Trials of a minibinder against a pepper LEA-2 domain protein

The target is a late embryogenesis abundant protein, LEA-2 subgroup domain-containing protein, from Capsicum.

Target sequence: MKGKEMKPILKIVSLQLPKGLEVTNTTMLGNWLLNISITNPNDDYGINFMEQKLVISYENNHLAKDVIGPFRMPKRNSTFVFVNVTTAPETVVNKSILEEAEADRNSDRILIFFVRINMRYEYVYPGYSNQEKMRLYCYDLKVQFGNDPKDKAELIEPEKINYAGTVL

Starting binder, 65 residues: VEEVIAAVEAEIEANKNGDDPEKLKRLQRLHAYMVGTYERGENDDATDEEFAADMRVLLEFIAAA

Computed backbone of the complex, before any changes:
Amino acid sequence: MKGKEMKPILKIVSLQLPKGLEVTNTTMLGNWLLNISITNPNDDYGINFMEQKLVISYENNHLAKDVIGPFRMPKRNSTFVFVNVTTAPETVVNKSILEEAEADRNSDRILIFFVRINMRYEYVYPGYSNQEKMRLYCYDLKVQFGNDPKDKAELIEPEKINYAGTVL
Amino acid sequence: VEEVIAAVEAEIEANKNGDDPEKLKRLQRLHAYMVGTYERGENDDATDEEFAADMRVLLEFIAAA
Repeated sequence: MKGKEMKPILKIVSLQLPKGLEVTNTTMLGNWLLNISITNPNDDYGINFMEQKLVISYENNHLAKDVIGPFRMPKRNSTFVFVNVTTAPETVVNKSILEEAEADRNSDRILIFFVRINMRYEYVYPGYSNQEKMRLYCYDLKVQFGNDPKDKAELIEPEKINYAGTVL
Repeated sequence: VEEVIAAVEAEIEANKNGDDPEKLKRLQRLHAYMVGTYERGENDDATDEEFAADMRVLLEFIAAA
């Protein structure tokens, strides 16, 4: 007898910008390193993850995009997924947003980012297949910068990130 | 989508003279994200209805906090 399907649990464990964030006249350049915890809480199902799409945003601008997977997870398993992505070279950010970001960084040393993860996966059980889509929004990613914009920056208070998701 | 954008704008208006500036900033960031994403057609595989539903969930989360 198989139990009820349970959604995978995803958390951003850490986010780092090893060389900080360079704010230019036209964009925000960074190398983003994320460590993401994924848990399959099901007692009866494995999960096959297809390609997940990850987007890092600042206000109304998508700065970096990556694809995670595919990969498989056994039942009752947790793993870490590491993302290494750089601001897309074609990214253009409005001048007023760049000025606001620099002012906030100079004042508080904190910028707030948004991560969206579009997930596609299927539950695995003998003689059974059920595919799902889920969009996970990770809101209020507080990234703390050093005095020098090129110093390593990192996510603080990861436990305070707000998660909202919709299963399709 | 326009309905959810209007709802976010109403929450911003309701909070602009309030005593919770952090909530106001969160609403303003949500508004910027929604408008920018929608205007550029950057919903990724989401329909307008799905995007609106997602954004309403985020609005409700922020408004309840």

The complexes were modelled and the effects on binding predicted by scoring those models, so neither the structures nor the outcomes below were measured.

Trial 1. Asp54→Glu, in helix 3 of the binder, was disfavored by the calculation, and the starting design remained the template. Asp54 formed a salt bridge with the target's Arg135, packed against Tyr137 and hydrogen-bonded to Thr166. Glu keeps the negative charge but is one carbon longer, and the model gave no reliable position for its side chain. The extra length may have upset a well-fitted set of contacts, though without a dependable placement this stays a guess.

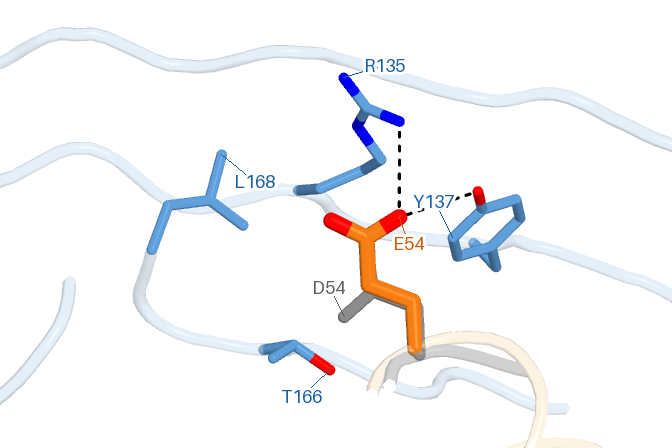
Close-up of Asp54→Glu on the binder, with the old side chain in gray, the new one in orange, and target residues Arg135, Tyr137, Thr166 and Leu168 in blue. These views use one predicted model apiece and draw its polar contacts as dashes; the text follows the consensus of the predictions, so the two can differ.

Trial 2. Glu50→Gln, also in helix 3, ranked worse, and the template was kept. Glu50 made a salt bridge with the target's Arg135 and packed on Leu168. Gln50 held on to Leu168, added packing on Thr166 and hydrogen-bonded through its side chain to the backbone of Val167. Elsewhere, binder Lys25 gained a salt bridge with target Asp104, and binder Asp54 packed on Thr166. Those gains did not offset the change in the prediction, probably because neutral Gln cannot pair with the positive charge of Arg135.

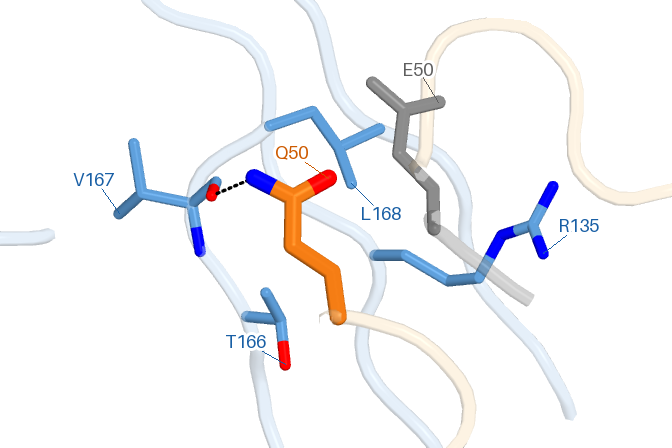
Close-up of Glu50→Gln on the binder, with target residues Arg135, Thr166, Val167 and Leu168.

Trial 3. Val57→Glu, in helix 3, left predicted binding essentially unchanged, so the template was not replaced. Val57 packed on the target's Ala164, and Glu57 did the same. The new charge found no partner in the model. One contact with a small residue was exchanged for a similar one, which is consistent with a neutral result.

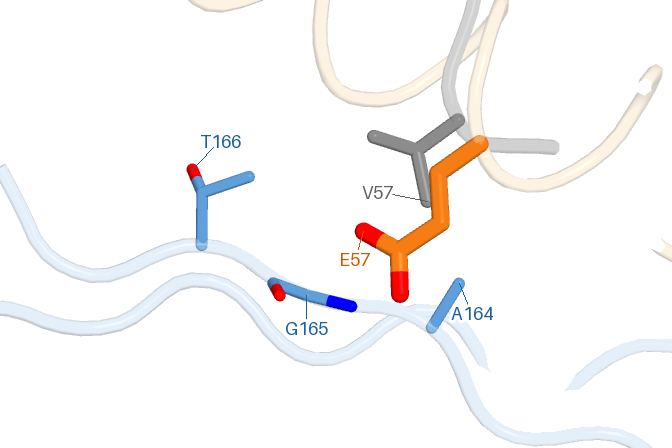
Close-up of Val57→Glu on the binder, with target residues Ala164, Gly165 and Thr166.

Trial 4. Arg26→Glu, in helix 2, was predicted to be damaging, and the template stood. Arg26 formed a salt bridge with the target's Asp140, while its backbone hydrogen-bonded to Tyr139. The model did not place Glu26 reliably, so its contacts cannot be compared one by one. The likely problem is charge: the mutation puts a negative side chain where a positive one had faced an acidic residue.

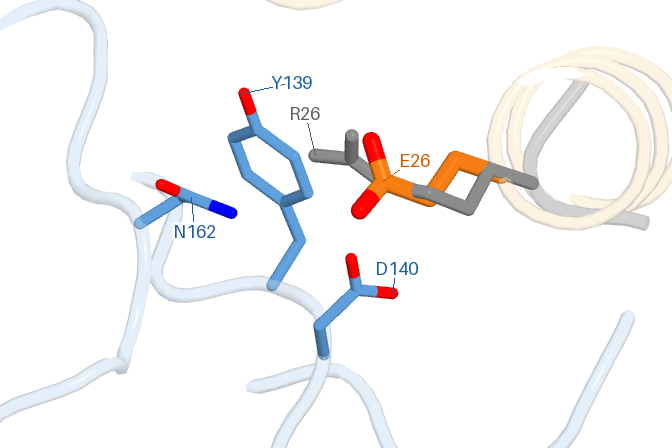
Close-up of Arg26→Glu on the binder, with target residues Tyr139, Asp140 and Asn162.

Trial 5. Asn43→Gln, in the loop between helices 2 and 3, ranked better and was carried forward into the template. Asn43 had no lasting contact with the target, and Gln43 made only a slight one with Arg116. Both side chains are polar and uncharged, with Gln the longer. So small a change in contact does not account for the improvement, and the cause remains open.

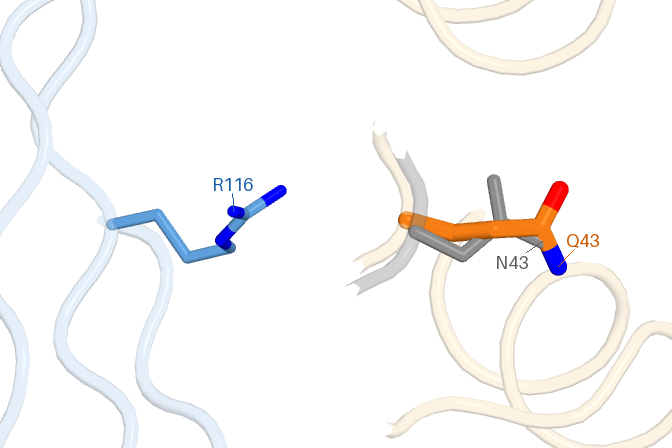
Close-up of Asn43→Gln on the binder, with target residue Arg116.

Trial 6. Glu42→Asn, next to the position just changed, had a negative predicted effect, and the template with Gln43 was retained. Glu42 packed on the target's His62, and its backbone hydrogen-bonded to Arg116. Asn42 kept no lasting contact. Binder Leu30 gained packing on Tyr139 and binder Asp44 on Arg116, but binder Tyr33 lost its packing on Ser57 and His62, and binder Asp54 lost a hydrogen bond to Tyr137. The shorter, uncharged Asn probably could not replace what Glu42 did beside His62.

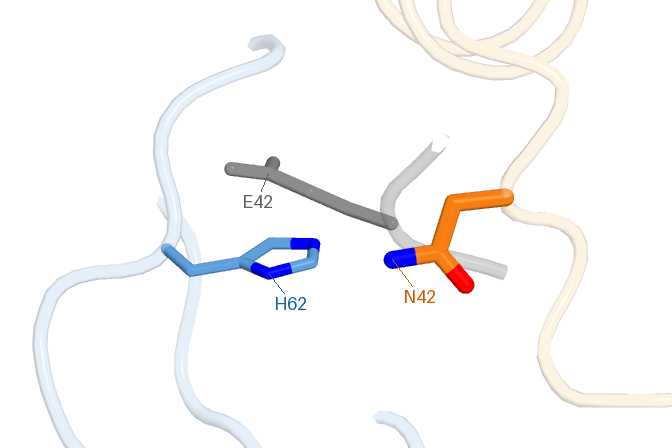
Close-up of Glu42→Asn on the binder, with target residue His62.

Trial 7. Ala32→Asp and Met34→Ile, both in helix 2, were tried together; the pair ranked worse and was not carried forward. Ala32 had touched the target's Glu59 and Asn60 only lightly, whereas Asp32 brought a negative charge close to Glu59, which is also negative. Position 34 had no lasting target contact with either residue. Binder Asp44 gained a hydrogen bond to Asn118, while Tyr33 lost its packing on Ser57 and His62, and Asp54 its hydrogen bond to Tyr137. Repulsion between Asp32 and Glu59 is a plausible cause, but the trial does not separate the two mutations.

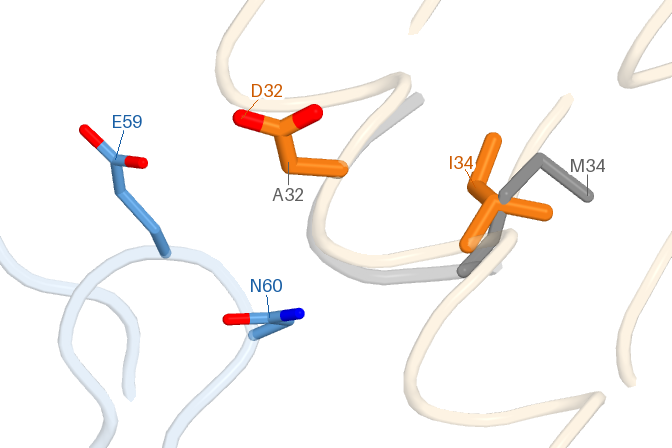
Close-up of Ala32→Asp and Met34→Ile on the binder, with target residues Glu59 and Asn60.

Trial 8. Met55→Phe, in helix 3, was disfavored by the calculation, leaving the template as it was. Both Met55 and Phe55 packed on the target's Tyr137, so the direct contact survived. The differences lay elsewhere on the binder. Leu30 gained packing on Tyr139, the backbone of Gln43 a hydrogen bond to Arg135, and Asp44 a hydrogen bond to Asn118. Against that, Tyr33 lost its packing on His62, Ala46 its packing on Arg135, and Glu50 its salt bridge with Arg135. The bulkier, rigid ring may have disturbed its surroundings, the lost salt bridge included.

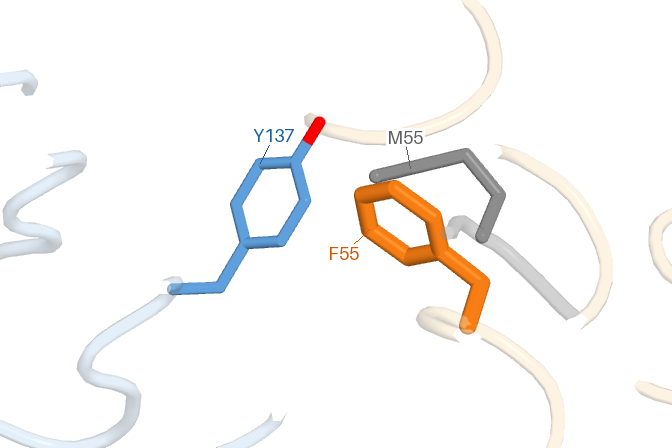
Close-up of Met55→Phe on the binder, with target residue Tyr137.

Trial 9. Gly36→Val in helix 2 and Phe61→Arg in helix 3 were made together, and predicted binding was reduced; the template did not change. Gly36 had only grazed the target's Asn60, while Val36 packed on it. Phe61 had packed on Ala164; Arg61 packed instead on Asn162 and hydrogen-bonded through its side chain to the backbone of Tyr163. Both new side chains therefore made contacts of their own, yet binder Arg40 lost its hydrogen bond to the backbone of Asn60, and Asp54 lost the one to Tyr137. These losses may have outweighed the gains, but neither mutation can be blamed on its own.

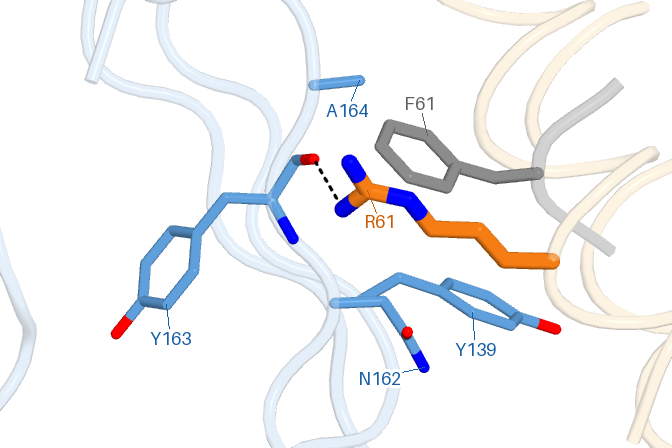
Close-up of Phe61→Arg on the binder, with target residues Tyr139, Asn162, Tyr163 and Ala164.

Trial 10. Ala32→Ser, in helix 2, was predicted to be advantageous and joined Gln43 in the template. Where Ala32 had made only light contact, Ser32 packed on the target's Glu59, hydrogen-bonded to it, and hydrogen-bonded through its side chain to the backbone of Asn60. Ser is small, polar and uncharged, so it can probably satisfy Glu59 without the repulsion expected of an acidic residue such as Asp.

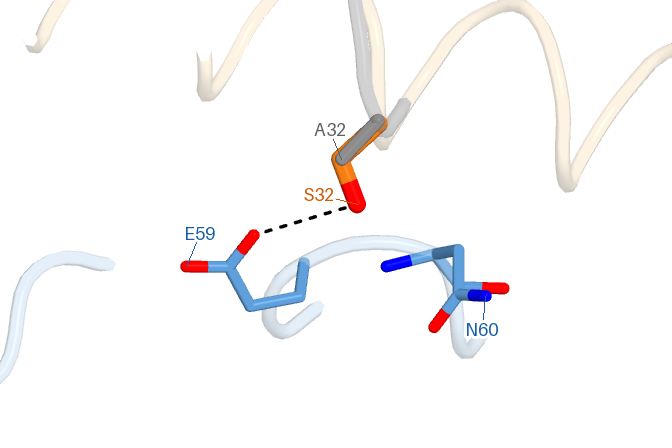
Close-up of Ala32→Ser on the binder, with target residues Glu59 and Asn60.

Trial 11. Leu58→Ile, in helix 3, was favored by the calculation and also entered the template. Leu58 packed on the target's Phe114, Tyr137 and Ala164. Ile58 kept Tyr137 and Ala164 but exchanged Phe114 for Tyr139. The two side chains are equally greasy and equal in size, differing only in where they branch. The contacts show one partner swapped for another, which does not clearly explain the gain.

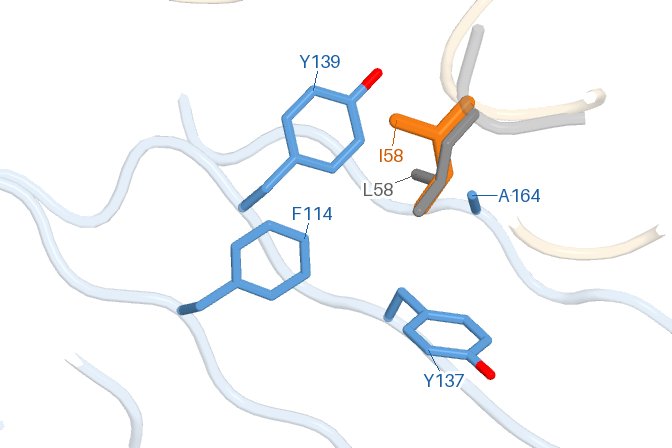
Close-up of Leu58→Ile on the binder, with target residues Phe114, Tyr137, Tyr139 and Ala164.

Trial 12. Tyr33→Ser, in helix 2, ranked far worse, and the template was unchanged. Tyr33 packed on four target residues, Ser57, His62, Phe114 and Tyr137, and hydrogen-bonded to Arg116. Ser33 had no reliable placement in the model. Ser keeps a hydroxyl group but is far smaller and has no ring, so it probably cannot cover the surface that Tyr33 covered.

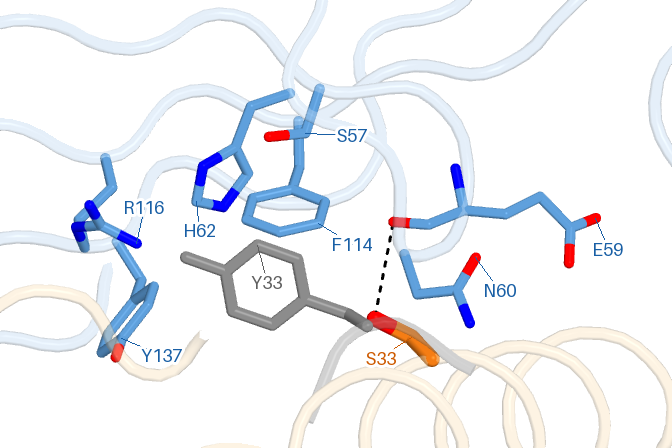
Close-up of Tyr33→Ser on the binder, with target residues Ser57, Glu59, Asn60, His62, Phe114, Arg116 and Tyr137.

Trial 13. Arg26→Ile returned to the position changed to Glu in trial 4, and its predicted effect was negative too; Arg26 stayed in the template. Arg26 packed on the target's Asp140 and formed a salt bridge with it, whereas Ile26 packed on Tyr139. Binder Glu22 and Lys25 gained salt bridges with Lys142 and Asp104, and binder Arg29 packed on Glu59, but Arg29 gave up its packing on Ile112 and its own salt bridge with Asp140. A neutral, greasy side chain cannot pair with Asp140, which probably counted against it.

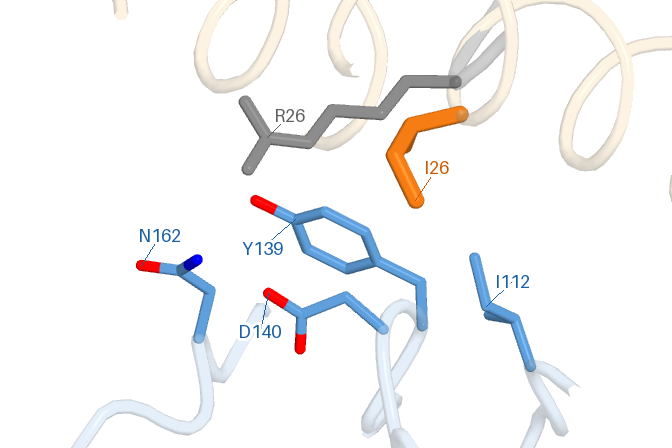
Close-up of Arg26→Ile on the binder, with target residues Ile112, Tyr139, Asp140 and Asn162.

Trial 14. Tyr33→Trp and Gly36→Asn, both in helix 2, were introduced together. The pair ranked far worse, and the template was kept. Tyr33 had the same broad set of contacts as in trial 12, and Gly36 only brushed the target's Asn60. Neither Trp33 nor Asn36 was placed reliably. Trp is aromatic but larger than Tyr, so it may not fit the same space; Asn36 could equally have contributed, and the trial cannot tell them apart.

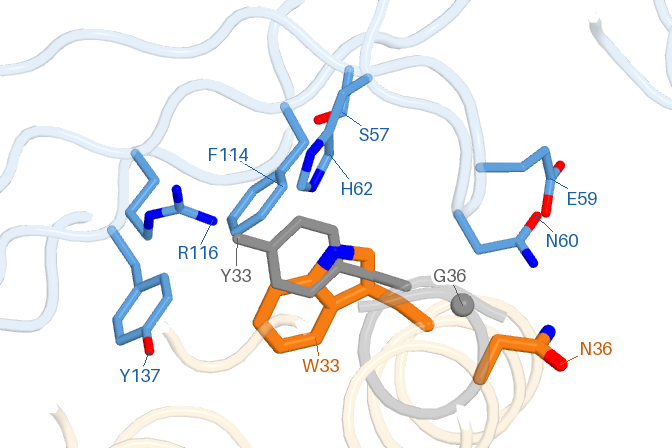
Close-up of Tyr33→Trp and Gly36→Asn on the binder, with target residues Ser57, Glu59, Asn60, His62, Phe114, Arg116 and Tyr137.

Trial 15. Asp54→Glu, first tried alone in trial 1, was paired with Phe61→His, both in helix 3. The combination ranked better and became the template. Glu54 reproduced the contacts of Asp54: a salt bridge with the target's Arg135, plus a hydrogen bond to Tyr137 and packing on it. Phe61 had packed on Ala164, while His61 packed on Asn162 and hydrogen-bonded to Tyr139. In the loop, binder Asp44 exchanged its salt bridge with Arg116 for one with Lys53 and added a hydrogen bond to Asn118, and Asp45 gained a salt bridge with Arg135. Arg26 lost its packing on Asp140, and Tyr33 its hydrogen bond to Arg116. The polar ring of His may suit this edge better than Phe, but the credit cannot be divided between the two mutations.

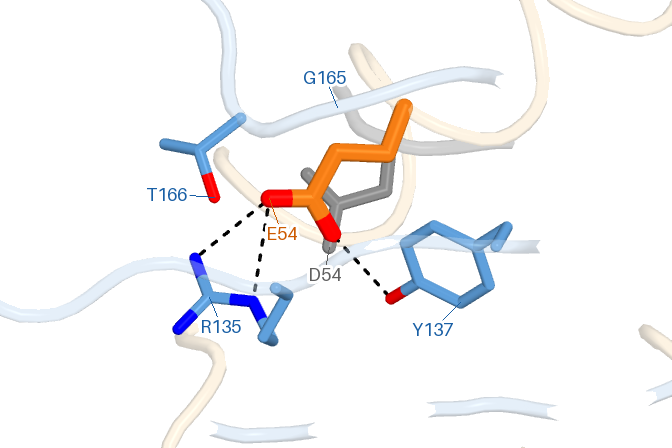
Close-up of Asp54→Glu on the binder, with target residues Arg135, Tyr137, Gly165 and Thr166.

Trial 16. Ala46→Pro, in the loop just before helix 3, was predicted to be strongly damaging, and the template was not altered. Pro46 still packed on the target's Arg135, as Ala46 had. Around it, binder Glu42 lost its hydrogen bond and packing with His62 and formed a salt bridge with Lys65 instead. Asp44 packed on Lys53 and hydrogen-bonded through its backbone to Asn118, while Tyr33 lost its packing on His62. Pro restricts the backbone, which may have shifted the loop, although the contact changes alone hardly explain so large a drop.

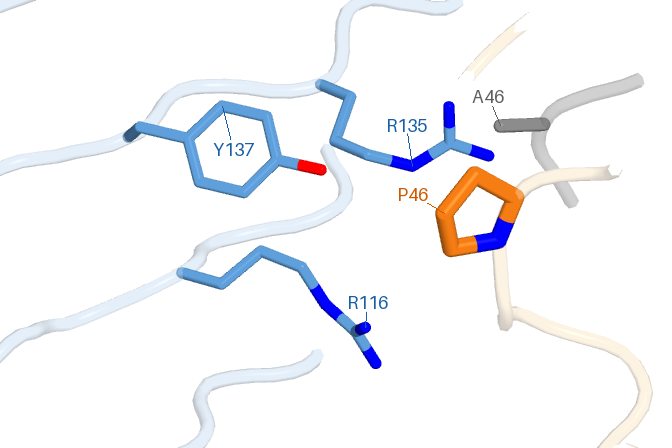
Close-up of Ala46→Pro on the binder, with target residues Arg116, Arg135 and Tyr137.

The best design overall was the template from trial 15, which carries Ala32→Ser, Asn43→Gln, Asp54→Glu, Leu58→Ile and Phe61→His. It ranked far better than the starting design, and its interface was modelled with confidence.

Final binder: VEEVIAAVEAEIEANKNGDDPEKLKRLQRLHSYMVGTYERGEQDDATDEEFAAEMRVILEHIAAA

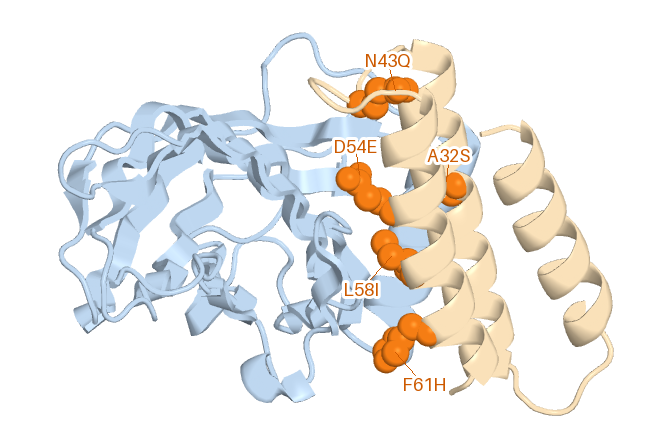
The whole final complex, with the target in pale blue, the binder in pale orange, and the side chains that differ from the start shown as orange spheres.

What the predictions favor for this target is a binder that matches its charges around a central aromatic contact. Tyr33 is that center, set among the target's Ser57, His62, Phe114 and Tyr137. Ser there was strongly disfavored, and so was Trp, though Trp was tried only alongside Gly36→Asn. At position 26, a positive side chain suits the target's Asp140; both an acidic and a greasy replacement ranked worse. Arg29 pairs with the same residue in the final model but was never varied.

Facing the target's Arg135, position 50 should stay acidic, since neutral Gln ranked worse. Position 54 also carries an acid, but Asp or Glu is a less settled choice: Glu ranked worse alone in the starting design and better later, together with His61. At position 61, a polar ring near Tyr139 and Asn162 looks promising, while Arg ranked worse; each was tested only with a second mutation. Position 32, beside the target's Glu59, favors small, polar, uncharged Ser, and Asp is best avoided there, with the caution that it was tested with Met34→Ile.

In the loop, Glu42 next to the target's His62 is worth keeping over Asn, Gln43 is favored for reasons the contacts do not show, and Pro should be kept out of position 46. Along helix 3, the predictions favor Ile at 58 and Met over Phe at 55, while position 57 tolerates either Val or Glu.